The target is GTP cyclohydrolase 1 from Bacillus cereus.

Target sequence: MAKVNLEQIEHAVRLILEAIGDDPNREGVLDTPKRVAKMYAEVFSGMHEDPKEHLHKVFGEDHEELVLVKDIPFYSMCEHHLVPFYGVAHVAYIPQGGKVTGLSKLARTVDTIARRPQLQERITSTVANSIMEVLEPHGVMVVVEAEHMCMTMRGVKKPGAKTVTTAVRGVLENDAAARSEILSFIKTK

Starting binder sequence: GIVAKVEAEAGENILEVLAREKKDGSYLIIVIGTFKNINLTEEEAEELDDLRRDSIKEVQKMLQ

Co-folded model of the target and the binder:
């Protein structure tokens, strides 16, 4: 399994400190290269993982079902500037042939996809596509709501502003009533 | 409309199982998980899956 190169990140962070005019040997930042390297190893831990691996444990069901897992927390790094964005994901699917996966596996799939340099739209579409591929459901709907730190602390400076992205697949593409029902459940406390 | 509901908790996570009656008299089972903690062990994940299955059976009994 490919791993994050800690020493290379440490060197790069030291160079960044020098480039912005700081002294990388000053007490306050002496350990910063190591801390950032360790943090990046955690934050980018999904970089070389296959998120679809979480979805392969399936159960059989013999009834008509709608599954929703909501309020899944996620944290990611925007690929434009490596600045955080974070929020919640909501995942709904309509099983076909009784193929369901564990509720926690949907959450793990989101987490793995988010732990890499990302775009919110790509997280949303990749989660939907992964579920379609592995579970072969009748339909999928994924909604992601996130705050982007580049908008909060620089640029627009709108604290608390959220961006919403939606991916819809299969029968849900043509069923506005079903999509509205799912959205109502997402909004219910 | 919704004609049956079971709610259960697994730690900080909430499970709801609902039944909605369709026009033809059959039912749609709706399973809703609300996640606050995604760091479940495999054992905890299995317990949540068991709780889901038991809650579906309970809802189905309400419909009989």
């Amino acid at each position: 399994m490919a791993k994050v190169n800690l020493e290379q990140i440490e060197h790069a962070v030291r160079l960044i400190l020098e480039a912005i005019g700081d002294d990388p040997n000053r007490e306050g930042v002496l350990d910063t290269p190591k801390r950032v390297a360790k943090m990046y190893a955690e934050v980018f831990s999904g970089m070389h993982e296959d998120p679809k691996e979480h979805l392969h444990k399936v159960f059989g069901e013999d009834h008509e079902e709608l599954v929703l897992v909501k309020d899944i927390p996620f944290y990611s790094m925007c690929e434009h500037h490596l600045v955080p964005f974070y929020g919640v994901a909501h995942v709904a699917y309509i099983p076909q042939g009784g193929k369901v996966t564990g509720l926690s596996k949907l959450a793990r799939t989101v987490d793995t996809i988010a732990r890499r340099p990302q775009l919110q739209e790509r997280i949303t579409s990749t989660v939907a596509n992964s579920i379609m591929e592995v579970l072969e459901p009748h339909g999928v709907m994924v909604v992601v709501e996130a705050e982007h730190m580049c908008m909060t602390m620089r640029g627009v400076k709108k604290p608390g502003a959220k961006t919403v992205t939606t991916a819809v697949r299969g029968v849900l593409e043509n069923d506005a009533a079903a999509r509205s029902e799912i959205l109502s459940f997402i909004k219910t406390k | 409309g919704i004609v049956a509901k079971v709610e259960a908790e697994a730690g900080e996570n909430i499970l709801e199982v609902l039944a909605r009656e369709k026009k033809d008299g059959s039912y749609l089972i709706i399973v809703i998980g609300t996640f606050k903690n995604i760091n479940l062990t495999e054992e905890e994940a299995e317990e949540l899956d068991d709780l889901r299955r038991d809650s579906i059976k309970e809802v189905q009994k309400m419909l009989q």

Every structure here is modeled, and every binding outcome is a prediction from scoring that model's interface, not a measurement.

## Design 1: positions 33 and 45

Mutating the binder's Gly33 to Met and Ala45 to Tyr leaves computed binding about level, so the starting sequence remains the working design. Met33, on strand 3, reaches the target's Val69 and Leu103, while Tyr45, on the helix, meets target Ser104 and Arg108. However, binder Val31 and Phe35 lose contacts in the same area, so the new packing may simply replace the old.

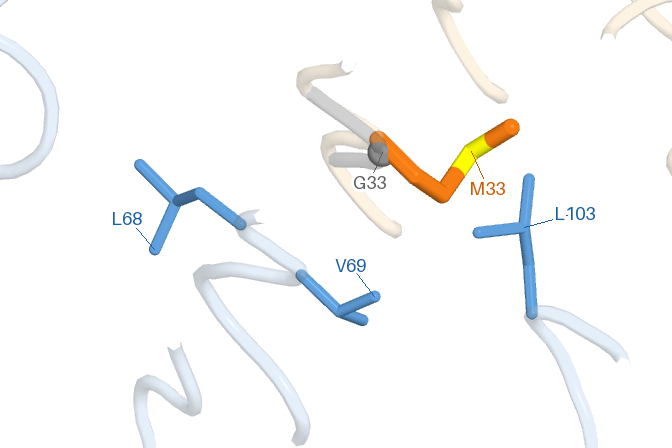
Gly33 to Met, with the old residue in gray, the new in orange, and target Leu68, Val69 and Leu103 in blue. In every panel, a dashed line is a polar contact in that particular model; a bond that most other predictions lack is treated as absent in the text.

## Design 2: positions 18 and 38

Changing Leu18 to Phe and Ile38 to Arg gives a poorer predicted binder, and neither mutation is kept. On strand 2, Phe18 loses leucine's contact with target Phe185. In the binder's loop, Arg38 forms a salt bridge with target Asp111 but leaves Ala107 and approaches the like-charged Arg115. Lost nonpolar packing and repulsion could both contribute.

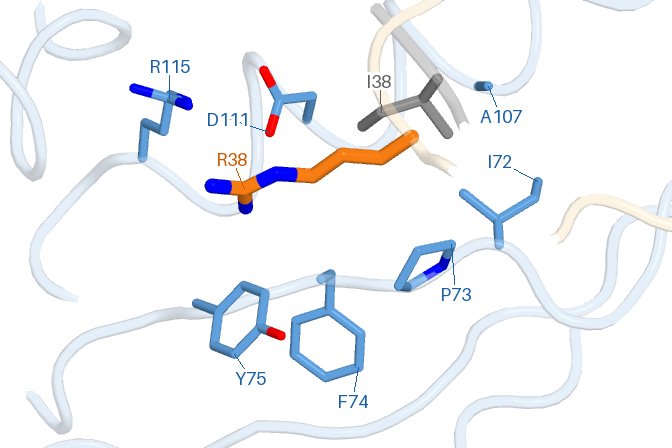
Ile38 to Arg, near target Pro73, Tyr75, Ala107, Asp111 and Arg115.

## Design 3: positions 22 and 33

With Lys22 to Arg and Gly33 to Met, the binder ranks higher and becomes the working design. Arg22, on strand 2, keeps the salt bridge to target Glu64 and adds packing against it. Met33 retains glycine's backbone hydrogen bonds to target Leu68 and Lys70 while covering Val69 and Leu103. Burying that hydrophobic patch plausibly helps, although the two mutations cannot be judged separately.

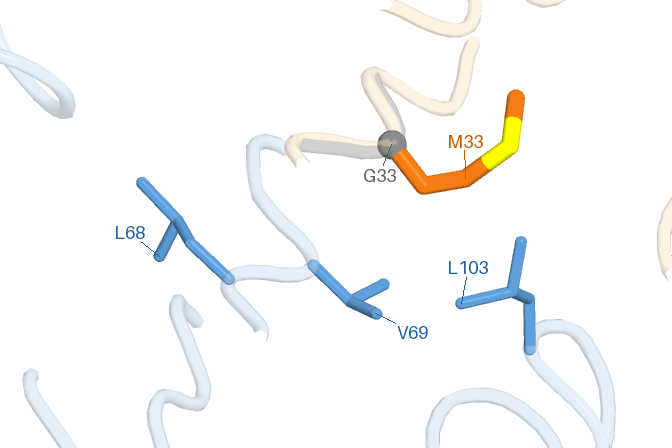
Gly33 to Met, beside target Leu68, Val69 and Leu103.

## Design 4: positions 29 and 33

Computed binding goes down with Ile29 to Asn and Met33 to Val, and both are discarded. These strand 3 positions keep their backbone hydrogen bonds, but polar Asn29 no longer rests against target His63, and the shorter Val33 reaches target Leu103 without Val69. Strand pairing apparently benefits from side-chain packing alongside it.

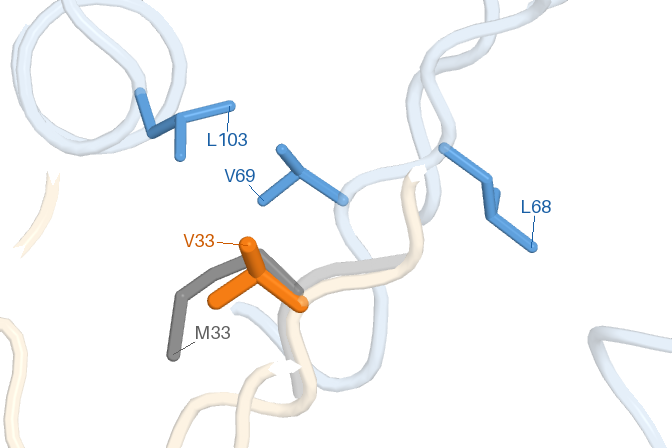
Met33 to Val, with target Leu68, Val69 and Leu103.

## Design 5: positions 7, 52 and 60

Together, Glu7 to Lys, Arg52 to His and Gln60 to Lys rank about even with the working design, which stands. On the helix, His52 trades a salt bridge with target Glu65 for a hydrogen bond, and contact with Val100 for Phe59. Lys60 gains a hydrogen bond to target His63, while position 7, on strand 1, stays off the interface. Gains and losses may cancel.

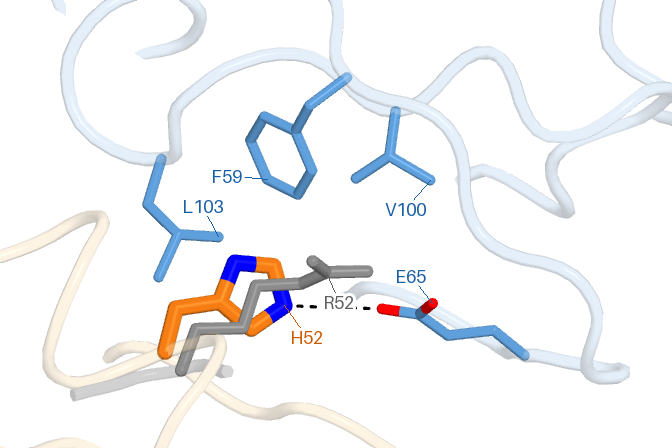
Arg52 to His, among target Phe59, Glu65, Val100 and Leu103.

## Design 6: positions 52 and 53

Pairing Arg52 to His with Arg53 to Lys is slightly superior by the score, and both enter the working design. His52 makes the same exchange as before, and Lys53 lies against target Phe59, where arginine had no stable contact. Binder Asp49 joins them, so fuller coverage of this aromatic ring may explain the small gain.

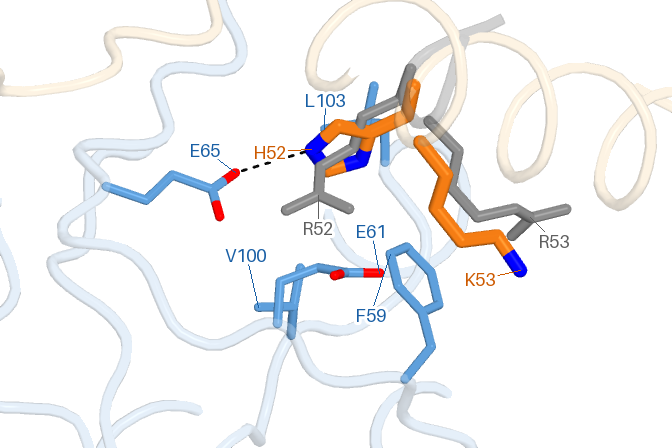
Arg52 to His and Arg53 to Lys, near target Phe59, Glu65 and Leu103.

## Design 7: positions 33, 46 and 52

The combination of Met33 to Ala, Glu46 to Asp and His52 to Arg slightly underperforms in silico and is dropped. Ala33 falls short of target Val69 and Leu103. Arg52 recovers its salt bridge with target Glu65 but gives up Phe59, and helix position 46 makes no lasting contact either way. Reduced packing is a likely cause.

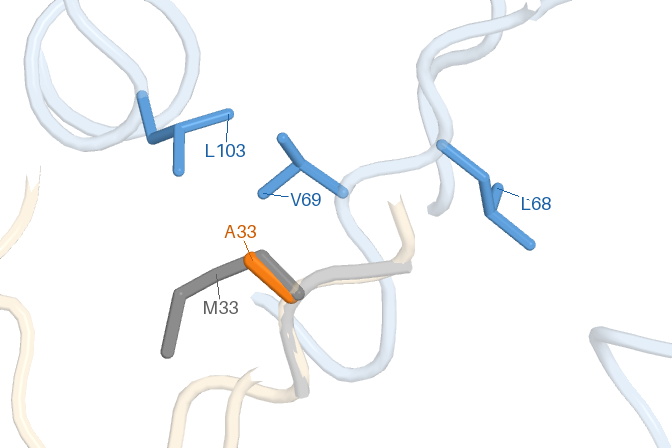
Met33 to Ala, opposite target Leu68, Val69 and Leu103.

## Design 8: positions 31 and 33

Mutating Val31 to Leu and Met33 to Ile ranks far lower, leaving the working design unchanged. Leu31 loses contact with target Glu65, yet both strand residues retain their backbone bonds and hydrophobic partners. These contacts hardly explain so large a drop. Both side chains meet target Leu103, so added bulk and altered branching may fit poorly there.

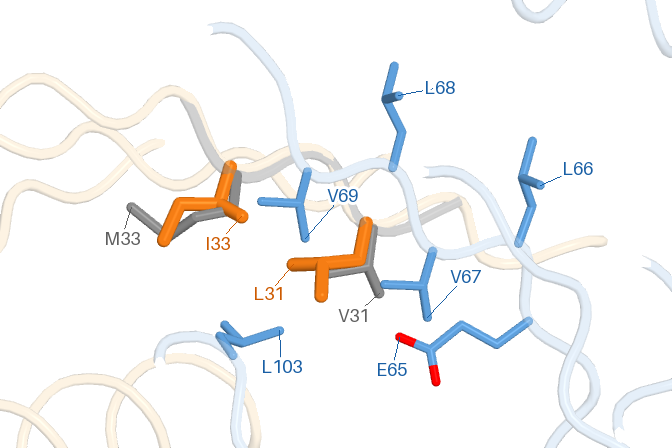
Val31 to Leu and Met33 to Ile, along target Glu65 through Val69 and Leu103.

## Design 9: positions 10, 45 and 60

Computed binding goes up slightly with Ala10 to Phe, Ala45 to Asp and Gln60 to Lys, and all three are carried forward. Where alanine only grazed a target helix, Asp45 hydrogen-bonds to its Ser104 and forms salt bridges with Lys105 and Arg108. Binder Glu42 loses those same bridges, perhaps limiting the benefit. Phe10, on strand 1, has no stable target contact, and Lys60 only brushes the surface.

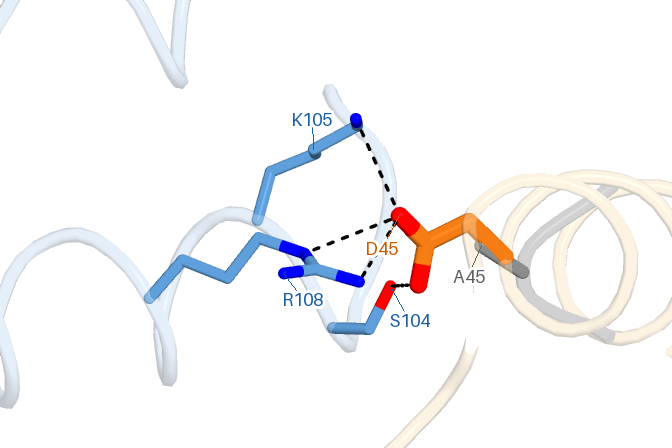
Ala45 to Asp, facing target Ser104, Lys105 and Arg108.

## Design 10: positions 52 and 56

Two helix mutations, His52 to Ile and Ile56 to Arg, yield a far poorer predicted binder and are set aside. Ile52 keeps target Leu103 but loses Phe59 and cannot hydrogen-bond to Glu65. Arg56 pairs with that glutamate but leaves target His63. Binder Ile29 also loses a backbone bond to target Glu64, suggesting that the disturbance spreads to the paired strands.

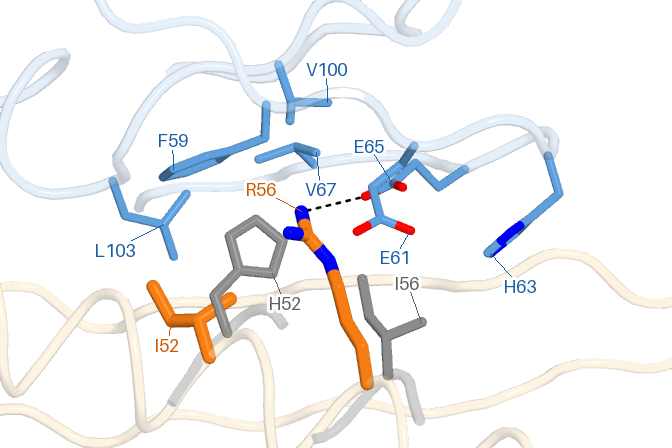
His52 to Ile and Ile56 to Arg, near target Phe59, Glu61, His63, Glu65 and Leu103.

## Design 11: positions 27 and 33

A design carrying Tyr27 to His and Met33 to Ala is inferior by the score and is not retained. Position 27, on strand 3, only skims target Glu64 in either form, and this time Ala33 still touches target Val69 and Leu103. The cause is unclear locally, though packing against target His63, Glu64 and Ile72 diminishes elsewhere.

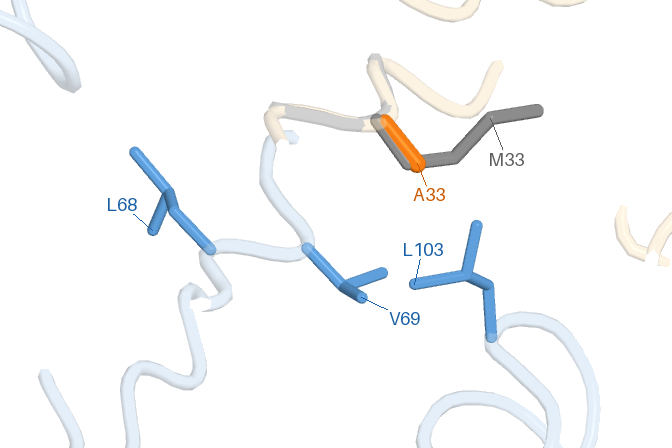
Met33 to Ala, alongside target Leu68, Val69 and Leu103.

## Design 12: positions 28, 33 and 52

With Leu28 to Lys, Met33 to Ile and His52 to Arg, the binder underperforms in silico, so the working design stays. Lys28, on strand 3, gains a salt bridge to target Glu181, and Ile33 keeps methionine's partners. Arg52 leaves target Phe59 and Glu65 for Glu64, which binder Arg22 releases. The backbone of binder Ile29 switches from target Glu64 to Glu65, hinting at distorted strand pairing.

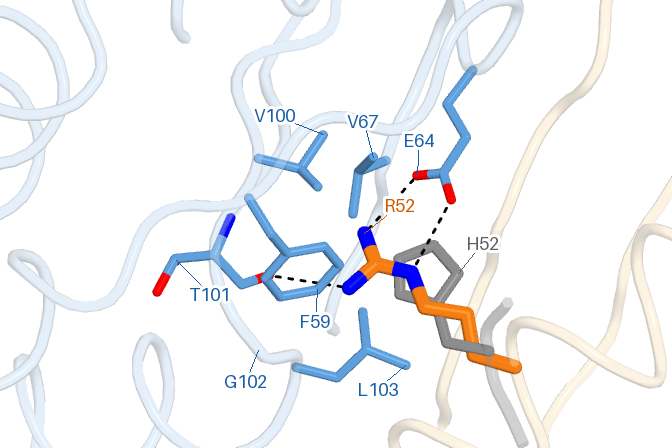
His52 to Arg, among target Phe59, Glu64, Thr101 and Leu103.

## Design 13: positions 15 and 34

Changing Leu15 to Met and Thr34 to Trp lowers computed binding, and neither is adopted. Met15, on strand 2, makes fuller contact with target Leu103. On strand 3, Trp34 keeps target Lys70 but loses Asp71. A small polar residue may suit that charged pair better than a bulky ring, although its effect is not isolated.

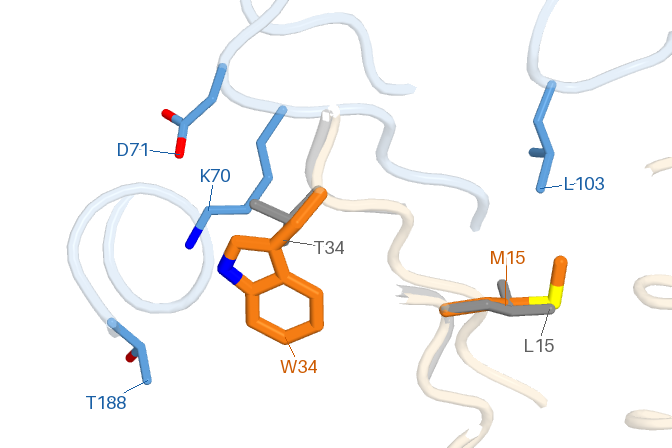
Leu15 to Met and Thr34 to Trp, with target Lys70, Asp71, Leu103 and Thr188.

## Design 14: positions 29, 33 and 45

The set of Ile29 to Lys, Met33 to Ile and Asp45 to Thr is far inferior by the score and is discarded. Lys29 leaves target His63 and exchanges backbone bonds with Glu64 and Leu66 for pairing with Glu65. Ile33 preserves its position's contacts, but neutral Thr45 cannot form salt bridges to target Lys105 and Arg108. Disturbing both strand and helix may account for the size of the loss.

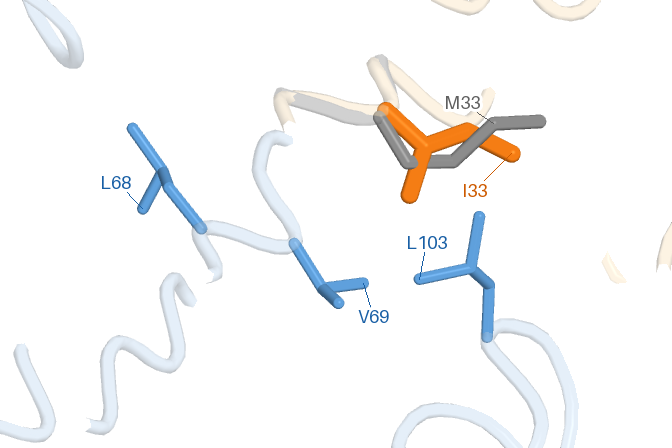
Met33 to Ile, next to target Leu68, Val69 and Leu103.

## Design 15: positions 26 and 38

After Ser26 to Tyr and Ile38 to His, computed binding goes down sharply, and the working design is retained. Position 26, on strand 3, has no stable target contact before or after. His38 loses all of isoleucine's packing against target Pro73, Ala107 and Asp111. Together with Design 2, this suggests that the loop needs a nonpolar anchor, though contacts with target Glu64 also disappear.

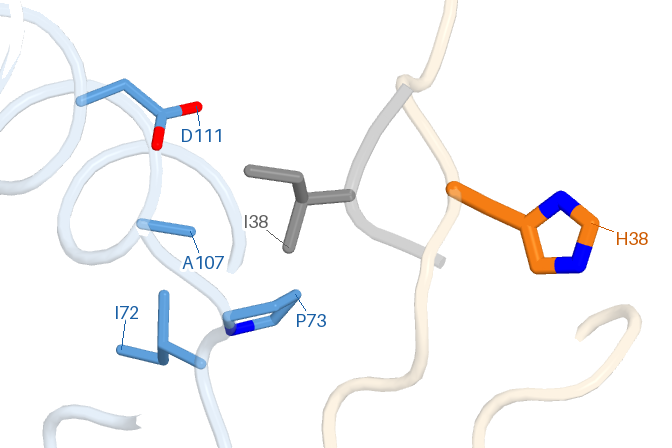
Ile38 to His, near target Ile72, Pro73, Ala107 and Asp111.

## Design 16: positions 22 and 45

Reverting Arg22 to Lys and Asp45 to Ala leaves the ranking essentially unchanged, and the reversions are not kept. Lys22 still forms a salt bridge with target Glu64. Ala45 loses aspartate's polar contacts, but binder Glu42 resumes pairing with target Arg108. This compensation may explain why neither Arg22 nor Asp45 appears essential.

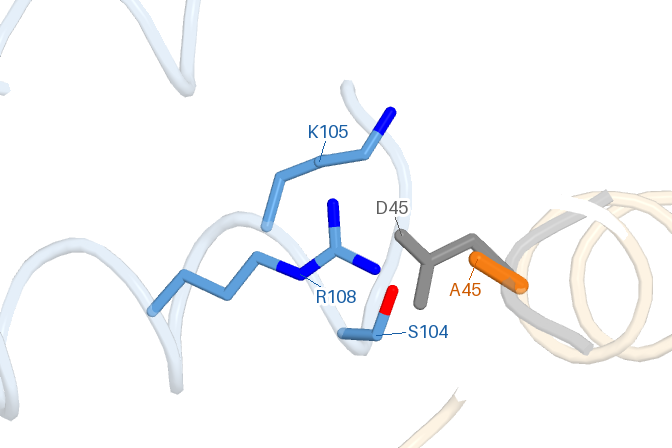
Asp45 to Ala, facing target Ser104, Lys105 and Arg108.

## What the predictions favor

Design 9 is the best overall and a far better predicted binder than the start. It carries Ala10 to Phe, Lys22 to Arg, Gly33 to Met, Ala45 to Asp, Arg52 to His, Arg53 to Lys and Gln60 to Lys.

Final binder sequence: GIVAKVEAEFGENILEVLARERKDGSYLIIVIMTFKNINLTEEEDEELDDLHKDSIKEVKKMLQ

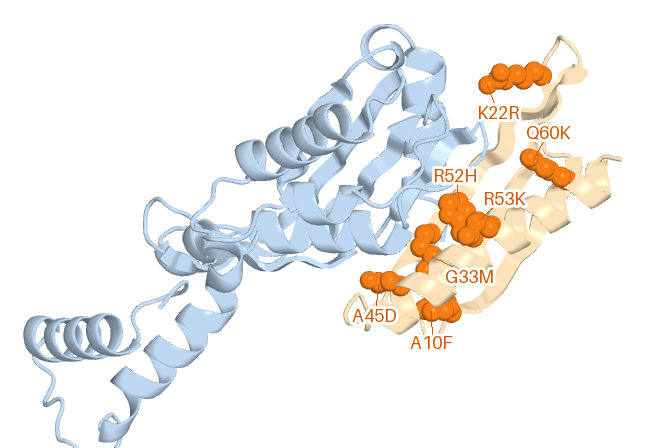
The final complex, with the target pale blue, the binder pale orange and side chains that differ from the start as orange spheres.

The predictions favor a binder strand, residues 29 to 35, whose backbone pairs with the target from Glu64 to Lys70. Hydrophobic side chains support it: Val31, Met33 and Phe35 gather around target Leu103, Ile30 and Ile32 cover target Phe185, and Ile29 meets target His63. Flexible, unbranched methionine appears best suited to position 33, though it is never varied alone.

Beyond the strand, the models favor nonpolar Ile38 against target Pro73 and Ala107, His52 and Lys53 against target Phe59, and Ile56 against target His63. Charge pairing looks more forgiving, with either basic residue at binder position 22 for target Glu64, and an acid at position 42 or 45 for target Lys105 and Arg108.

The lower-ranked combinations argue against polar or charged replacements for the binder's isoleucines at 29, 38 and 56, small or branched residues at 33, and extra bulk at 31 or 34. They also caution against gaining a salt bridge at the expense of packing or backbone pairing.